# Side chain by side chain: a nanobody against a DUF3850 domain-containing protein

The target is a DUF3850 domain-containing protein.

Target sequence: MFRLWGKIWKDNHLLKDTVICDDSEDTRTHKIFRGLESICYEMDLGNPIWLESTVRHFKKHGKARFYQDNFIEQIDFDYLEIQVIEEDDE

Starting nanobody, numbered sequentially along the chain: QVQLQESGGGLVQPGSSLRLSCAASGFDIGKNHMHWVRQAPGKGPEWVSIIYAKGGSTNYATSVKGRFSISRDNPSKTLYLQMNSLRPEDSAVYYCAREEPVYTPTRFPPLLIYRGQGTQVTVSS

This is the structural model for those sequences.
């Protein structure tokens, strides 16, 4: 089962988090983007923009961080982080 | 086909109020995050406000907070921006916009902001 962890950080404190599960037949990339959309929906956030820096961080660290520059709207936290914590067995 | 048509702009004096309308068709505005953005001559676009799909919570740019109010009426497919205590620096073309992530197999989905033609607000001193 695919599981995506979403975390809101401010001043090095975890303010809130959620885990999205996806057992559908789909690509890893689709599950990441759909999971991010679900996380943002639950957290009252717009869908963030993937900047080149966001993509580089994801490829290097296995986590994507979305700062103020990634959001169209003004945010009151430092970043939203997503991390794949469980992969599909196939 | 998604369409957005803004209206309600005009020429007003500082301190006045205006209510902008955005008529939407081709989608359910209650299931989408909806924005107002504005663009003054010679400047880049500036985000103004959002109403979130979940529960209809709202957020505002610091420059308009306390003066502007976003709302929607889902049966009439209309988004509103109530603008109070208008200032000359609020003069801009105002656009309503919908977030629509688009995915293709060869790239990360871009955030697409589909907007209408805009409505001019001019606040003259």
């Amino acid at each position: 089962m695919f599981r995506l962890w979403g975390k809101i950080w401010k001043d090095n404190h975890l303010l809130k988090d959620t885990v999205i599960c996806d057992d559908s037949e789909d690509t890893r990339t689709h599950k990441i983007f759909r999971g991010l959309e679900s996380i943002c929906y639950e957290m009252d956030l717009g869908n963030p923009i993937w900047l080149e820096s966001t993509v580089r961080h994801f490829k290097k660290h296995g986590k994507a961080r979305f700062y103020q520059d990634n959001f169209i709207e003004q945010i009151d936290f430092d970043y939203l982080e997503i991390q794949v914590i469980e992969e599909d067995d196939e | 086909q998604v369409q957005l048509q803004e209206s309600g702009g005009g020429l007003v004096q500082p301190g006045s109020s205006l209510r902008l309308s955005c008529a939407a068709s081709g989608f359910d505005i209650g299931k989408n995050h909806m924005h107002w953005v504005r663009q003054a001559p010679g400047k880049g676009p500036e985000w103004v406000s959002i109403i979130y799909a979940k529960g209809g919570s709202t957020n505002y740019a610091t420059s308009v907070k306390g003066r502007f109010s976003i709302s929607r009426d889902n049966p009439s497919k209309t988004l509103y921006l109530q603008m109070n205590s208008l200032r000359p620096e609020d003069s801009a073309v105002y656009y309503c916009a919908r977030e629509e992530p688009v995915y293709t197999p060869t790239r990360f989905p871009p955030l697409l902001i589909y907007r209408g033609q805009g409505t001019q607000v001019t606040v003259s001193s």

Every structure and effect here comes from comparing computed models, and none is measured.

## CDR2 and the target's acidic patch

Candidate 1 makes K54Q in CDR2 and F108W in CDR3 of the starting design, our first template. The binder's Lys54 rests against target Tyr41 and Glu42, forming a salt bridge with Glu42 and a hydrogen bond to its backbone. Binder Phe108 has no lasting contact. Which way does affinity shift?

Prediction: Downward; affinity likely drops. The variant has no reliably modelled pose. Glutamine cannot form a salt bridge, which may matter, but the tryptophan could also contribute.

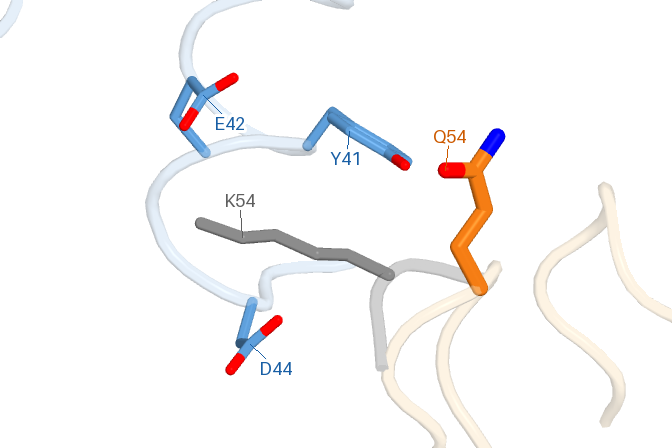
K54Q laid onto the template's pose near target Tyr41, Glu42 and Asp44, with the old side chain gray, the new one orange and target residues blue. The close-ups each come from a single predicted structure, whose polar contacts are dashed; the text counts only contacts that most of the models share.

Candidate 2 pairs S57H with I113T. In CDR2, Ser57 hydrogen-bonds to target Asp44, while CDR3's Ile113 has no regular partner. What is the effect on binding?

Prediction: Negative. His57 keeps the hydrogen bond and presses against Asp44, Thr113 stays uninvolved, and binder Pro105 reaches target Val55. These contacts do not explain the loss, though a ring may be awkwardly large at 57.

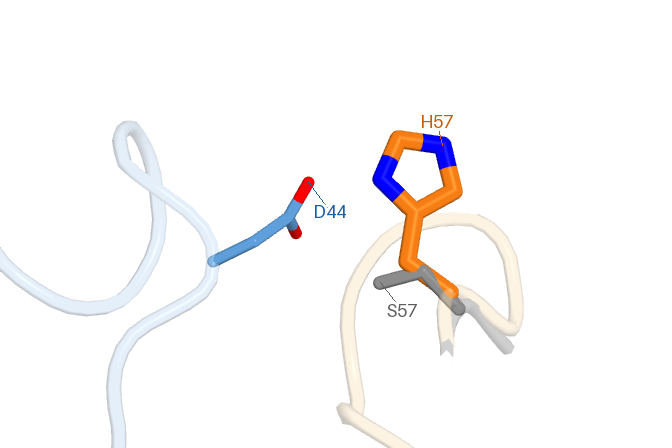
S57H beside target Asp44.

Candidate 3 carries Y103F and P109D, both in CDR3. Tyr103 lies against Phe33 on a target helix, and Pro109 makes no consistent contact. Is this variant likely to gain or lose affinity?

Prediction: Likely neither, so the template stays. Phe103 settles against target Trp50, Asp109 finds no partner, and binder Glu99 meets target Ile72. Exchanging one aromatic neighbor for another may be a roughly even trade.

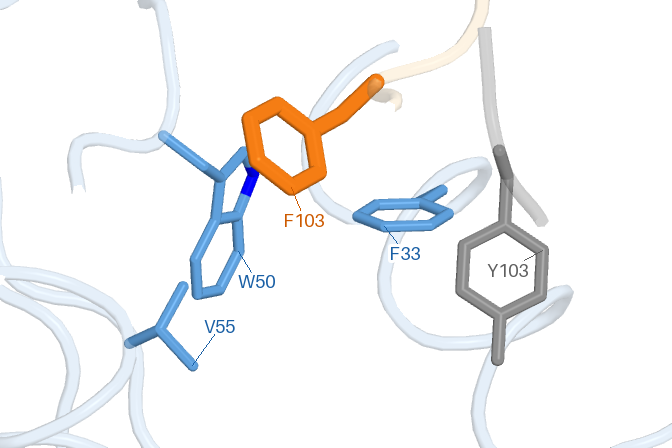
Y103F near target Phe33, Trp50 and Val55, with the template laid onto the new pose.

Candidate 4 combines S57N and Y103G, replacing the serine bonded to target Asp44 and the tyrosine against target Phe33. Before it goes on an order sheet, does it hurt binding?

Prediction: No, it should help greatly, and it becomes the template. Asn57 both bonds to and nestles against Asp44. Gly103 only grazes Phe33, but the backbone of binder Val102 gains a hydrogen bond to target Glu37. Flexible glycine may let CDR3 settle against the helix, although either substitution could be responsible for the gain.

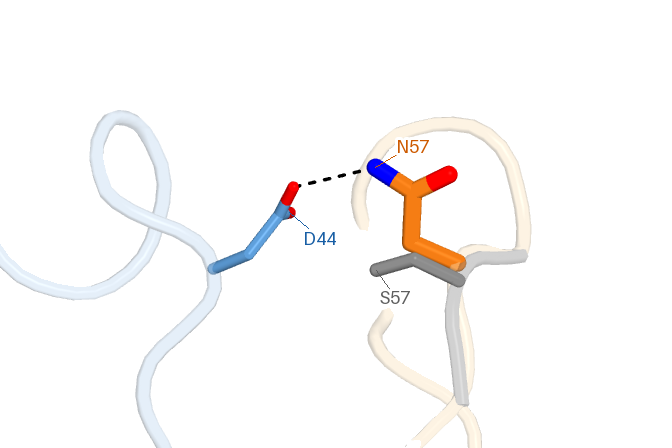
S57N beside target Asp44.

Candidate 5 introduces N57Q and L111I. Binder Asn57 holds target Asp44, and CDR3's Leu111 leans on target Ile72. Does the pair improve, impair or maintain binding?

Prediction: Likely impairs it severely. Gln57 still touches Asp44 but loses the hydrogen bond, and Ile111 lets go of Ile72, although binder Tyr52 gains packing against target Glu73. Glutamine's extra carbon may misplace its amide, and isoleucine's earlier branching may fit less well.

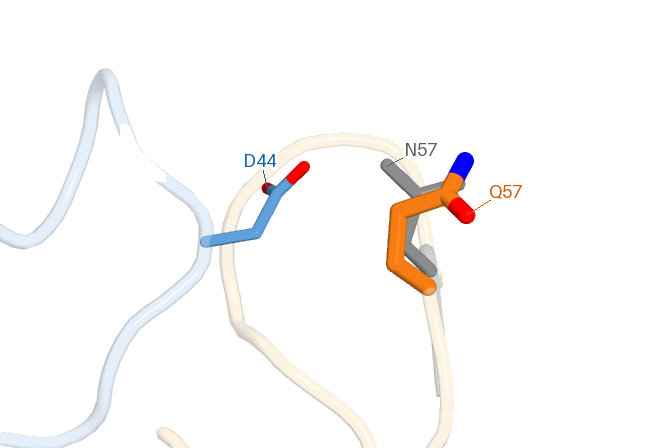
N57Q beside target Asp44.

Candidate 6 makes K54D and T106Y. Binder Lys54 contacts target Tyr41 and pairs with Glu42, while CDR3's Thr106 merely brushes target Ile49. In which direction does affinity move?

Prediction: Steeply downward. No dependable pose emerges, so the new contacts are unknown. Aspartate would put a negative charge beside the target's acidic Glu42 and Asp44, making repulsion a plausible contributor.

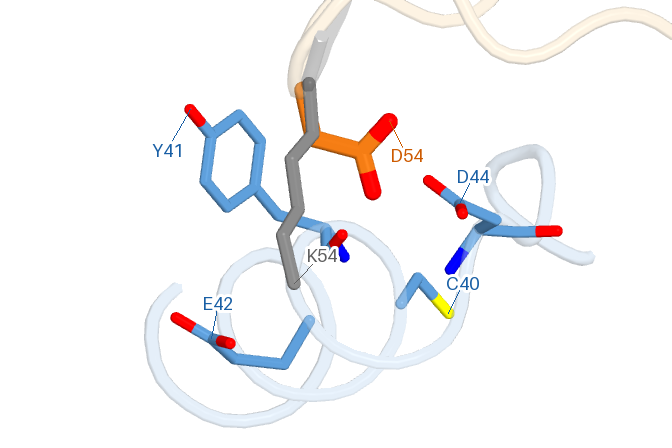
K54D laid onto the template's pose near target Tyr41, Glu42 and Asp44.

## The target's helix and the loop that follows it

Candidate 7 changes two CDR3 neighbors with V102P and G103L. Val102 sits among target Phe33, Leu36, Glu37 and Asn47, its backbone bonded to Glu37, and Gly103 skims Phe33. How is binding affected?

Prediction: Negative, and strongly so. Both new residues make only glancing contact. Binder Glu100 loses a backbone hydrogen bond to target Asn47, and binder His33 leaves target Gly46, though the binder's Glu99 gains a bond to Asn47 and its Pro105 meets Phe33. Proline has no backbone NH to donate, and removing glycine may further restrict the loop.

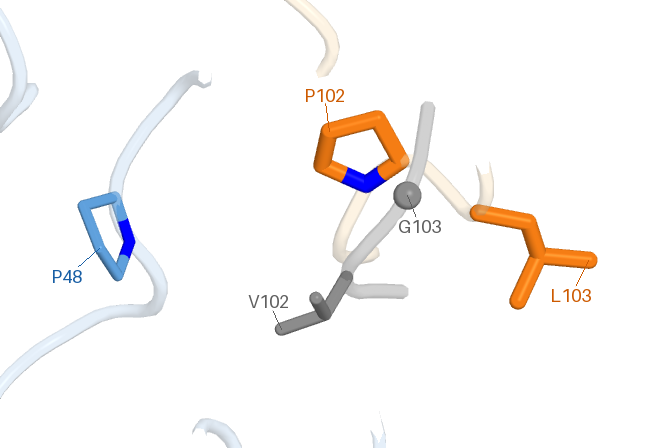
V102P and G103L near target Pro48, with the template laid onto the new pose.

Candidate 8 joins Y52G with T106I. CDR2's Tyr52 lies across target Asp44 and Leu45 and hydrogen-bonds to Glu73, while binder Thr106 hardly reaches target Ile49. Should we expect a gain or a loss of affinity?

Prediction: A large loss. The binder cannot be placed with any certainty. Glycine removes a side chain spanning two target loops, which seems the likelier cause, though the two substitutions are not separated.

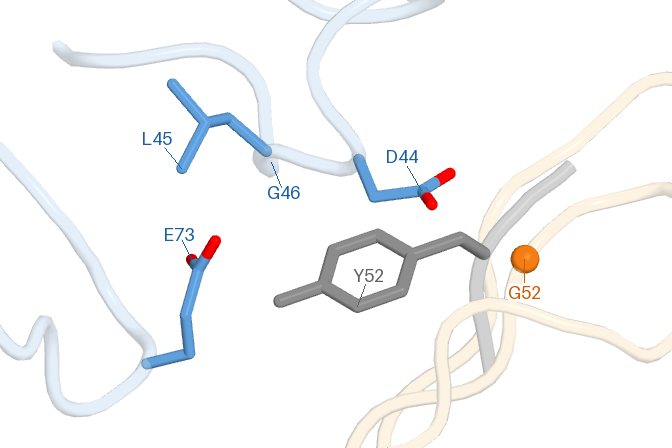
Y52G laid onto the template's pose near target Asp44, Leu45, Gly46 and Glu73.

Candidate 9 brings V102F and L111D. Binder Val102 sits against the target helix around Leu36 and Glu37, and binder Leu111 contacts target Ile72. Would ordering this pair cost us binding?

Prediction: Yes, binding is expected to suffer badly. Neither Phe102 nor Asp111 keeps a stable contact, and binder Glu99 stops packing against target Asn47. A charged aspartate is a poor partner for nonpolar Ile72, and the two changes together may dislodge CDR3.

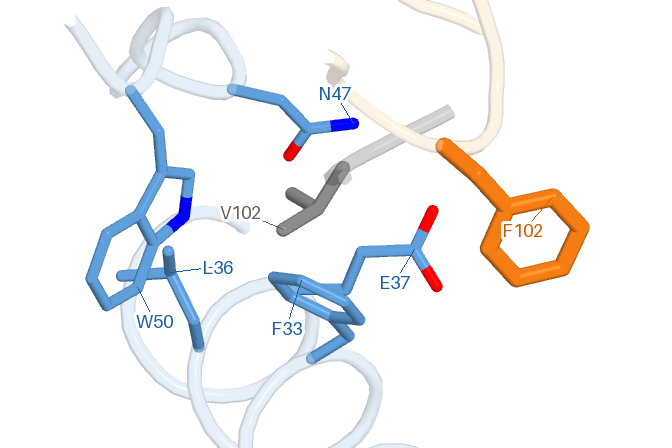
V102F with target Phe33, Leu36, Glu37, Asn47 and Trp50.

Candidate 10 pairs V102F with P105M. Binder Val102 has its helix contacts and backbone bond to target Glu37, while nearby Pro105 has no settled partner. Is binding improved, impaired or maintained?

Prediction: Likely impaired, by a wide margin. Phe102 covers valine's partners plus target Pro48 and Trp50, and Met105 meets target Phe33. However, the bond to Glu37 is gone, as is the one from binder Glu100's backbone to target Asn47. Broader packing apparently fails to make up for those polar links.

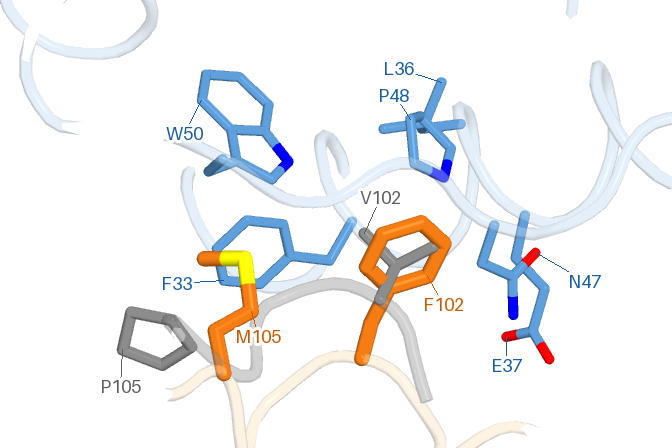
V102F and P105M with target Phe33, Leu36, Glu37, Asn47, Pro48 and Trp50.

Candidate 11 makes H33N and N57S. CDR1's His33 hydrogen-bonds to the backbone of target Leu45 and rests on Gly46, while binder Asn57 engages target Asp44. Which way does affinity go?

Prediction: Upward; affinity likely rises, and this becomes the template. Asn33 only lightly touches target Leu45, Gly46 and Asn47, and Ser57 keeps the bond to Asp44. The sparser contacts do not explain the gain. Since serine is back at 57, asparagine there is evidently dispensable in this setting.

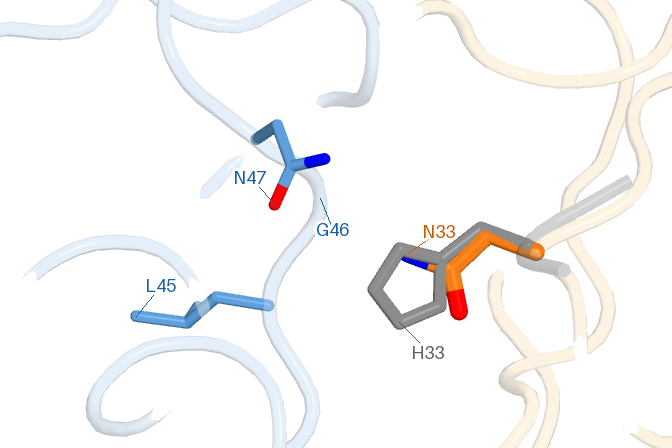
H33N beside target Leu45, Gly46 and Asn47.

Candidate 12 alters CDR3 with G103D and F108L. Gly103 grazes target Phe33, and in this template Phe108 lies against target Ile49. What is the effect on binding?

Prediction: Negative. Asp103 has no persistent contact, and Leu108 moves to target Trp50. Other contacts reshuffle: binder Val102 leaves target Leu36 and binder Glu100 loses its bond to target Asn47, while the binder's Pro105 and Leu112 pick up target Phe33 and Ile72. Losing glycine's flexibility may push the loop into a poorer arrangement, though the leucine could share the blame.

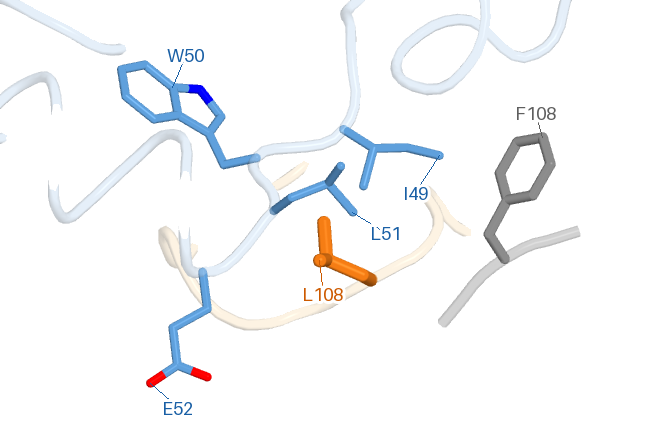
F108L near target Ile49, Trp50, Leu51 and Glu52, with the template laid onto the new pose.

Candidate 13 combines E99S and F108I. CDR3's Glu99 lies along target Gly46 and Asn47 and hydrogen-bonds to the Asn47 backbone, while binder Phe108 covers target Ile49. Does the variant stand to gain or lose affinity?

Prediction: Likely to lose a great deal. Ser99 scarcely reaches Asn47 and Ile108 makes no steady contact, although binder Asn33 gains a bond to the backbone of target Leu45. Both replacements are probably too short to do their predecessors' jobs.

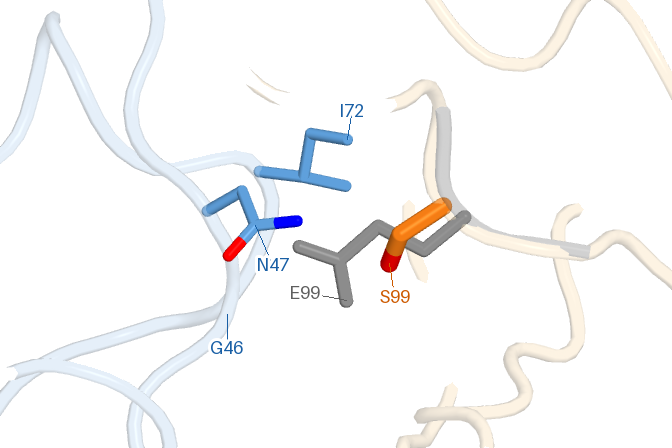
E99S with target Gly46, Asn47 and Ile72.

## Across the site, from Glu42 to Gln74

Candidate 14 carries Y52R and G103S. Binder Tyr52 contacts target Asp44, Leu45 and Glu73, with hydrogen bonds to Glu73 and the Asp44 backbone. Binder Gly103 brushes target Phe33. Before ordering, should we expect harm to binding?

Prediction: Yes, considerable harm. Arg52 keeps the backbone bond and forms salt bridges with both acids, binder Asn59 gains a bond to Glu73, and Ser103 still brushes Phe33. But binder Ala53 leaves target Tyr41, and binder Lys54 loses its packing and backbone bond with target Glu42. The new charge pairs may come at the expense of their neighbors' fit, and serine may also constrain CDR3.

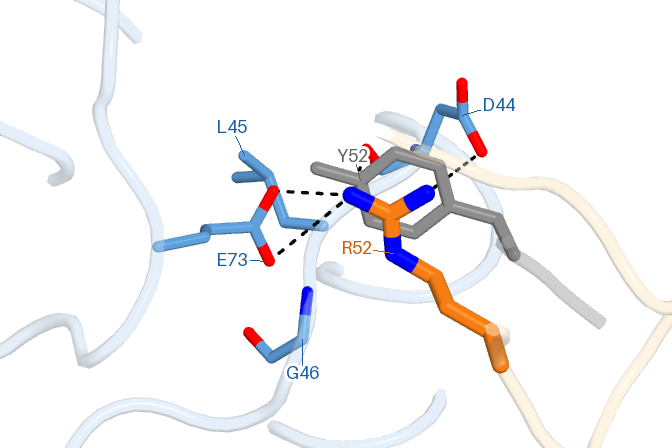
Y52R among target Asp44, Leu45, Gly46 and Glu73.

Candidate 15 makes K54V and N59H, both in CDR2. Lys54 engages target Tyr41 and Glu42, and Asn59 hydrogen-bonds to the backbone of target Gln74. Do these improve, impair or maintain binding?

Prediction: Likely impair it heavily. There is no trustworthy pose to inspect. Glutamine, aspartate and valine at 54 all share that result, which suggests that lysine's reach and charge help position the binder, though each comes with a second substitution.

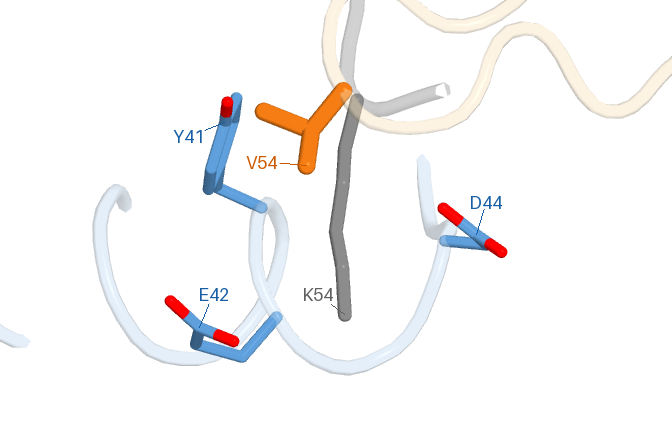
K54V laid onto the template's pose near target Tyr41, Glu42 and Asp44.

Candidate 16 introduces G55R and V102Y. CDR2's Gly55 has no regular contact, while binder Val102 touches target Phe33, Leu36, Glu37 and Asn47, its backbone bonded to Glu37. In which direction does affinity shift?

Prediction: Upward, and both substitutions enter the template. Arg55 forms salt bridges with target Glu42 and Asp44 and takes over binder Lys54's bond to the Glu42 backbone. Tyr102 keeps valine's contacts, extends to target Pro48 and Trp50, and hydrogen-bonds to the Pro48 backbone. Binder Asn33 bonds to target Leu45, while some CDR3 contacts with Asn47 lapse.

Unlike phenylalanine at 102, tyrosine retains the Glu37 bond, perhaps because its hydroxyl anchors the ring. Arginine also suits the acidic patch, so neither substitution can claim sole credit.

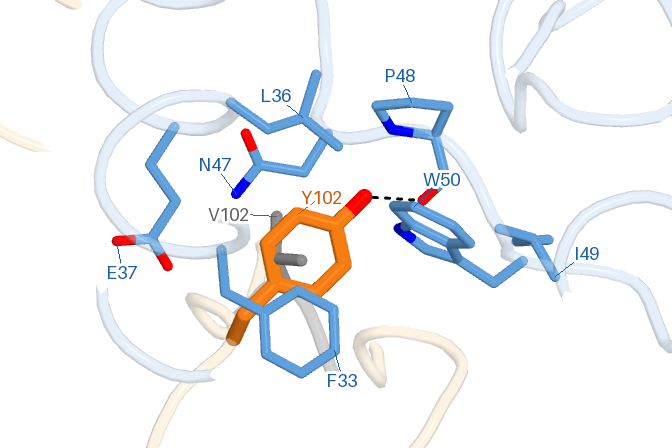
V102Y among target Phe33, Leu36, Glu37, Asn47, Pro48 and Trp50.

Candidate 17 changes CDR3 with F108R and P110F. Phe108 now rests against target Phe33 and Trp50, and Pro110 has no consistent partner. Is affinity likely to be gained or lost?

Prediction: Likely neither; affinity probably holds, and the template is kept. Arg108 makes no lasting contact, and Phe110 just grazes target Ile49. The ring at 108 may contribute little, or the new one at 110 may offset its loss.

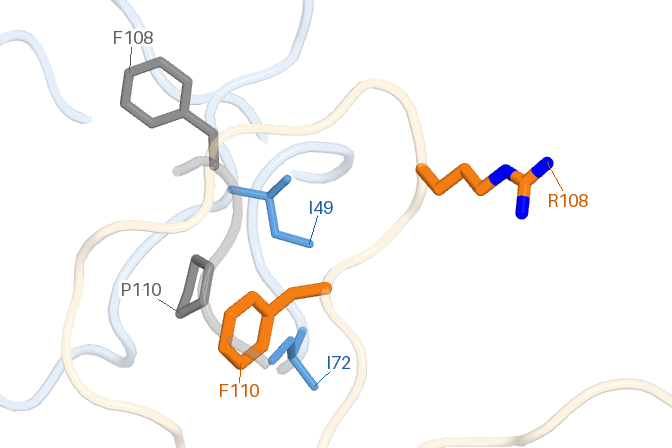
F108R and P110F near target Ile49 and Ile72, with the template laid onto the new pose.

Candidate 18 pairs R55Y with E99G. Binder Arg55 bridges target Glu42 and Asp44, while binder Glu99 lies on target Gly46 and bonds to the Asn47 backbone. If this goes on the order sheet, does binding suffer?

Prediction: Yes, probably severely. Tyr55 hydrogen-bonds to both acids but offers no charge, and Gly99 falls out of contact. The pose shifts, and binder Tyr102 loses its bonds to target Glu37 and Pro48 along with its hold on Trp50. Changing these two positions together seems to unseat the wider interface.

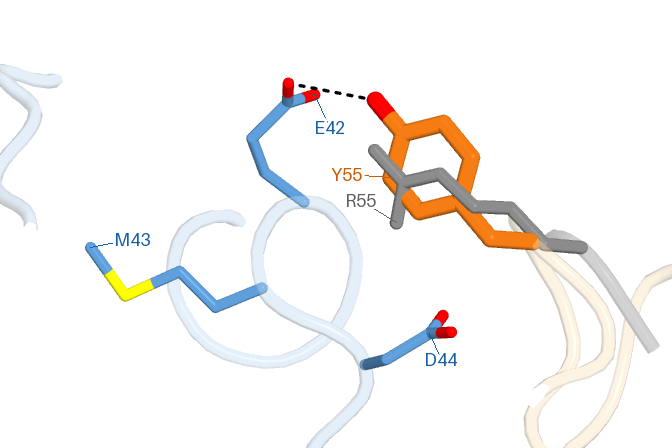
R55Y beside target Glu42, Met43 and Asp44.

## The whole interface

The best design is candidate 16, predicted to bind far better than the start. It carries H33N, G55R, V102Y and Y103G, with position 57 back at its original serine.

Final sequence: QVQLQESGGGLVQPGSSLRLSCAASGFDIGKNNMHWVRQAPGKGPEWVSIIYAKRGSTNYATSVKGRFSISRDNPSKTLYLQMNSLRPEDSAVYYCAREEPYGTPTRFPPLLIYRGQGTQVTVSS

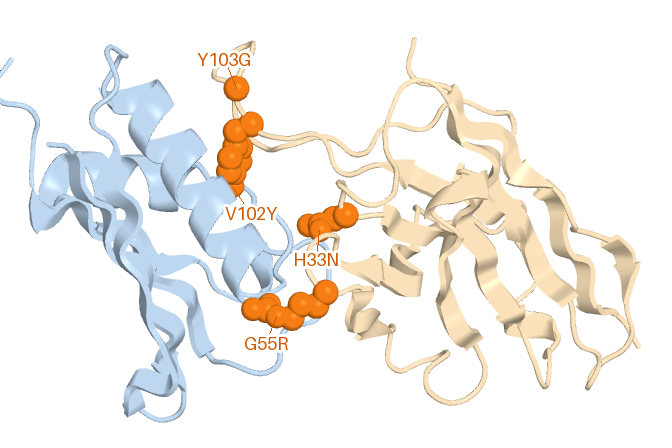
The final complex, with the target pale blue, the binder pale orange and the side chains that differ from the start as orange spheres.

Because substitutions come in pairs, the preferences of single positions are inferences. In CDR2, the predictions favor long, positive side chains, Lys54 and Arg55, facing the target's Glu42 and Asp44. They also favor binder Tyr52 spanning the two target loops, and a small polar serine or asparagine at 57. The binder's Trp47, Ile50, Asn59 and Thr62 cover the target loop from Ile72 to Gln74, though only Asn59 among them is varied.

In CDR3, the predictions favor Glu99 reaching the backbone of target Asn47, glycine at 103, and a residue at 102 that fits against the helix while keeping its backbone bond to target Glu37, as valine and tyrosine do. A compact asparagine suits CDR1 position 33, and binder positions 108 to 110 tolerate some change.

The predictions disfavor removing the binder's positive charge at 54 or 55, replacing Tyr52, shortening Glu99, placing histidine or glutamine at 57, or putting proline or phenylalanine at 102. Added packing or salt bridges appear to be worth having only when the main hydrogen bonds around them survive.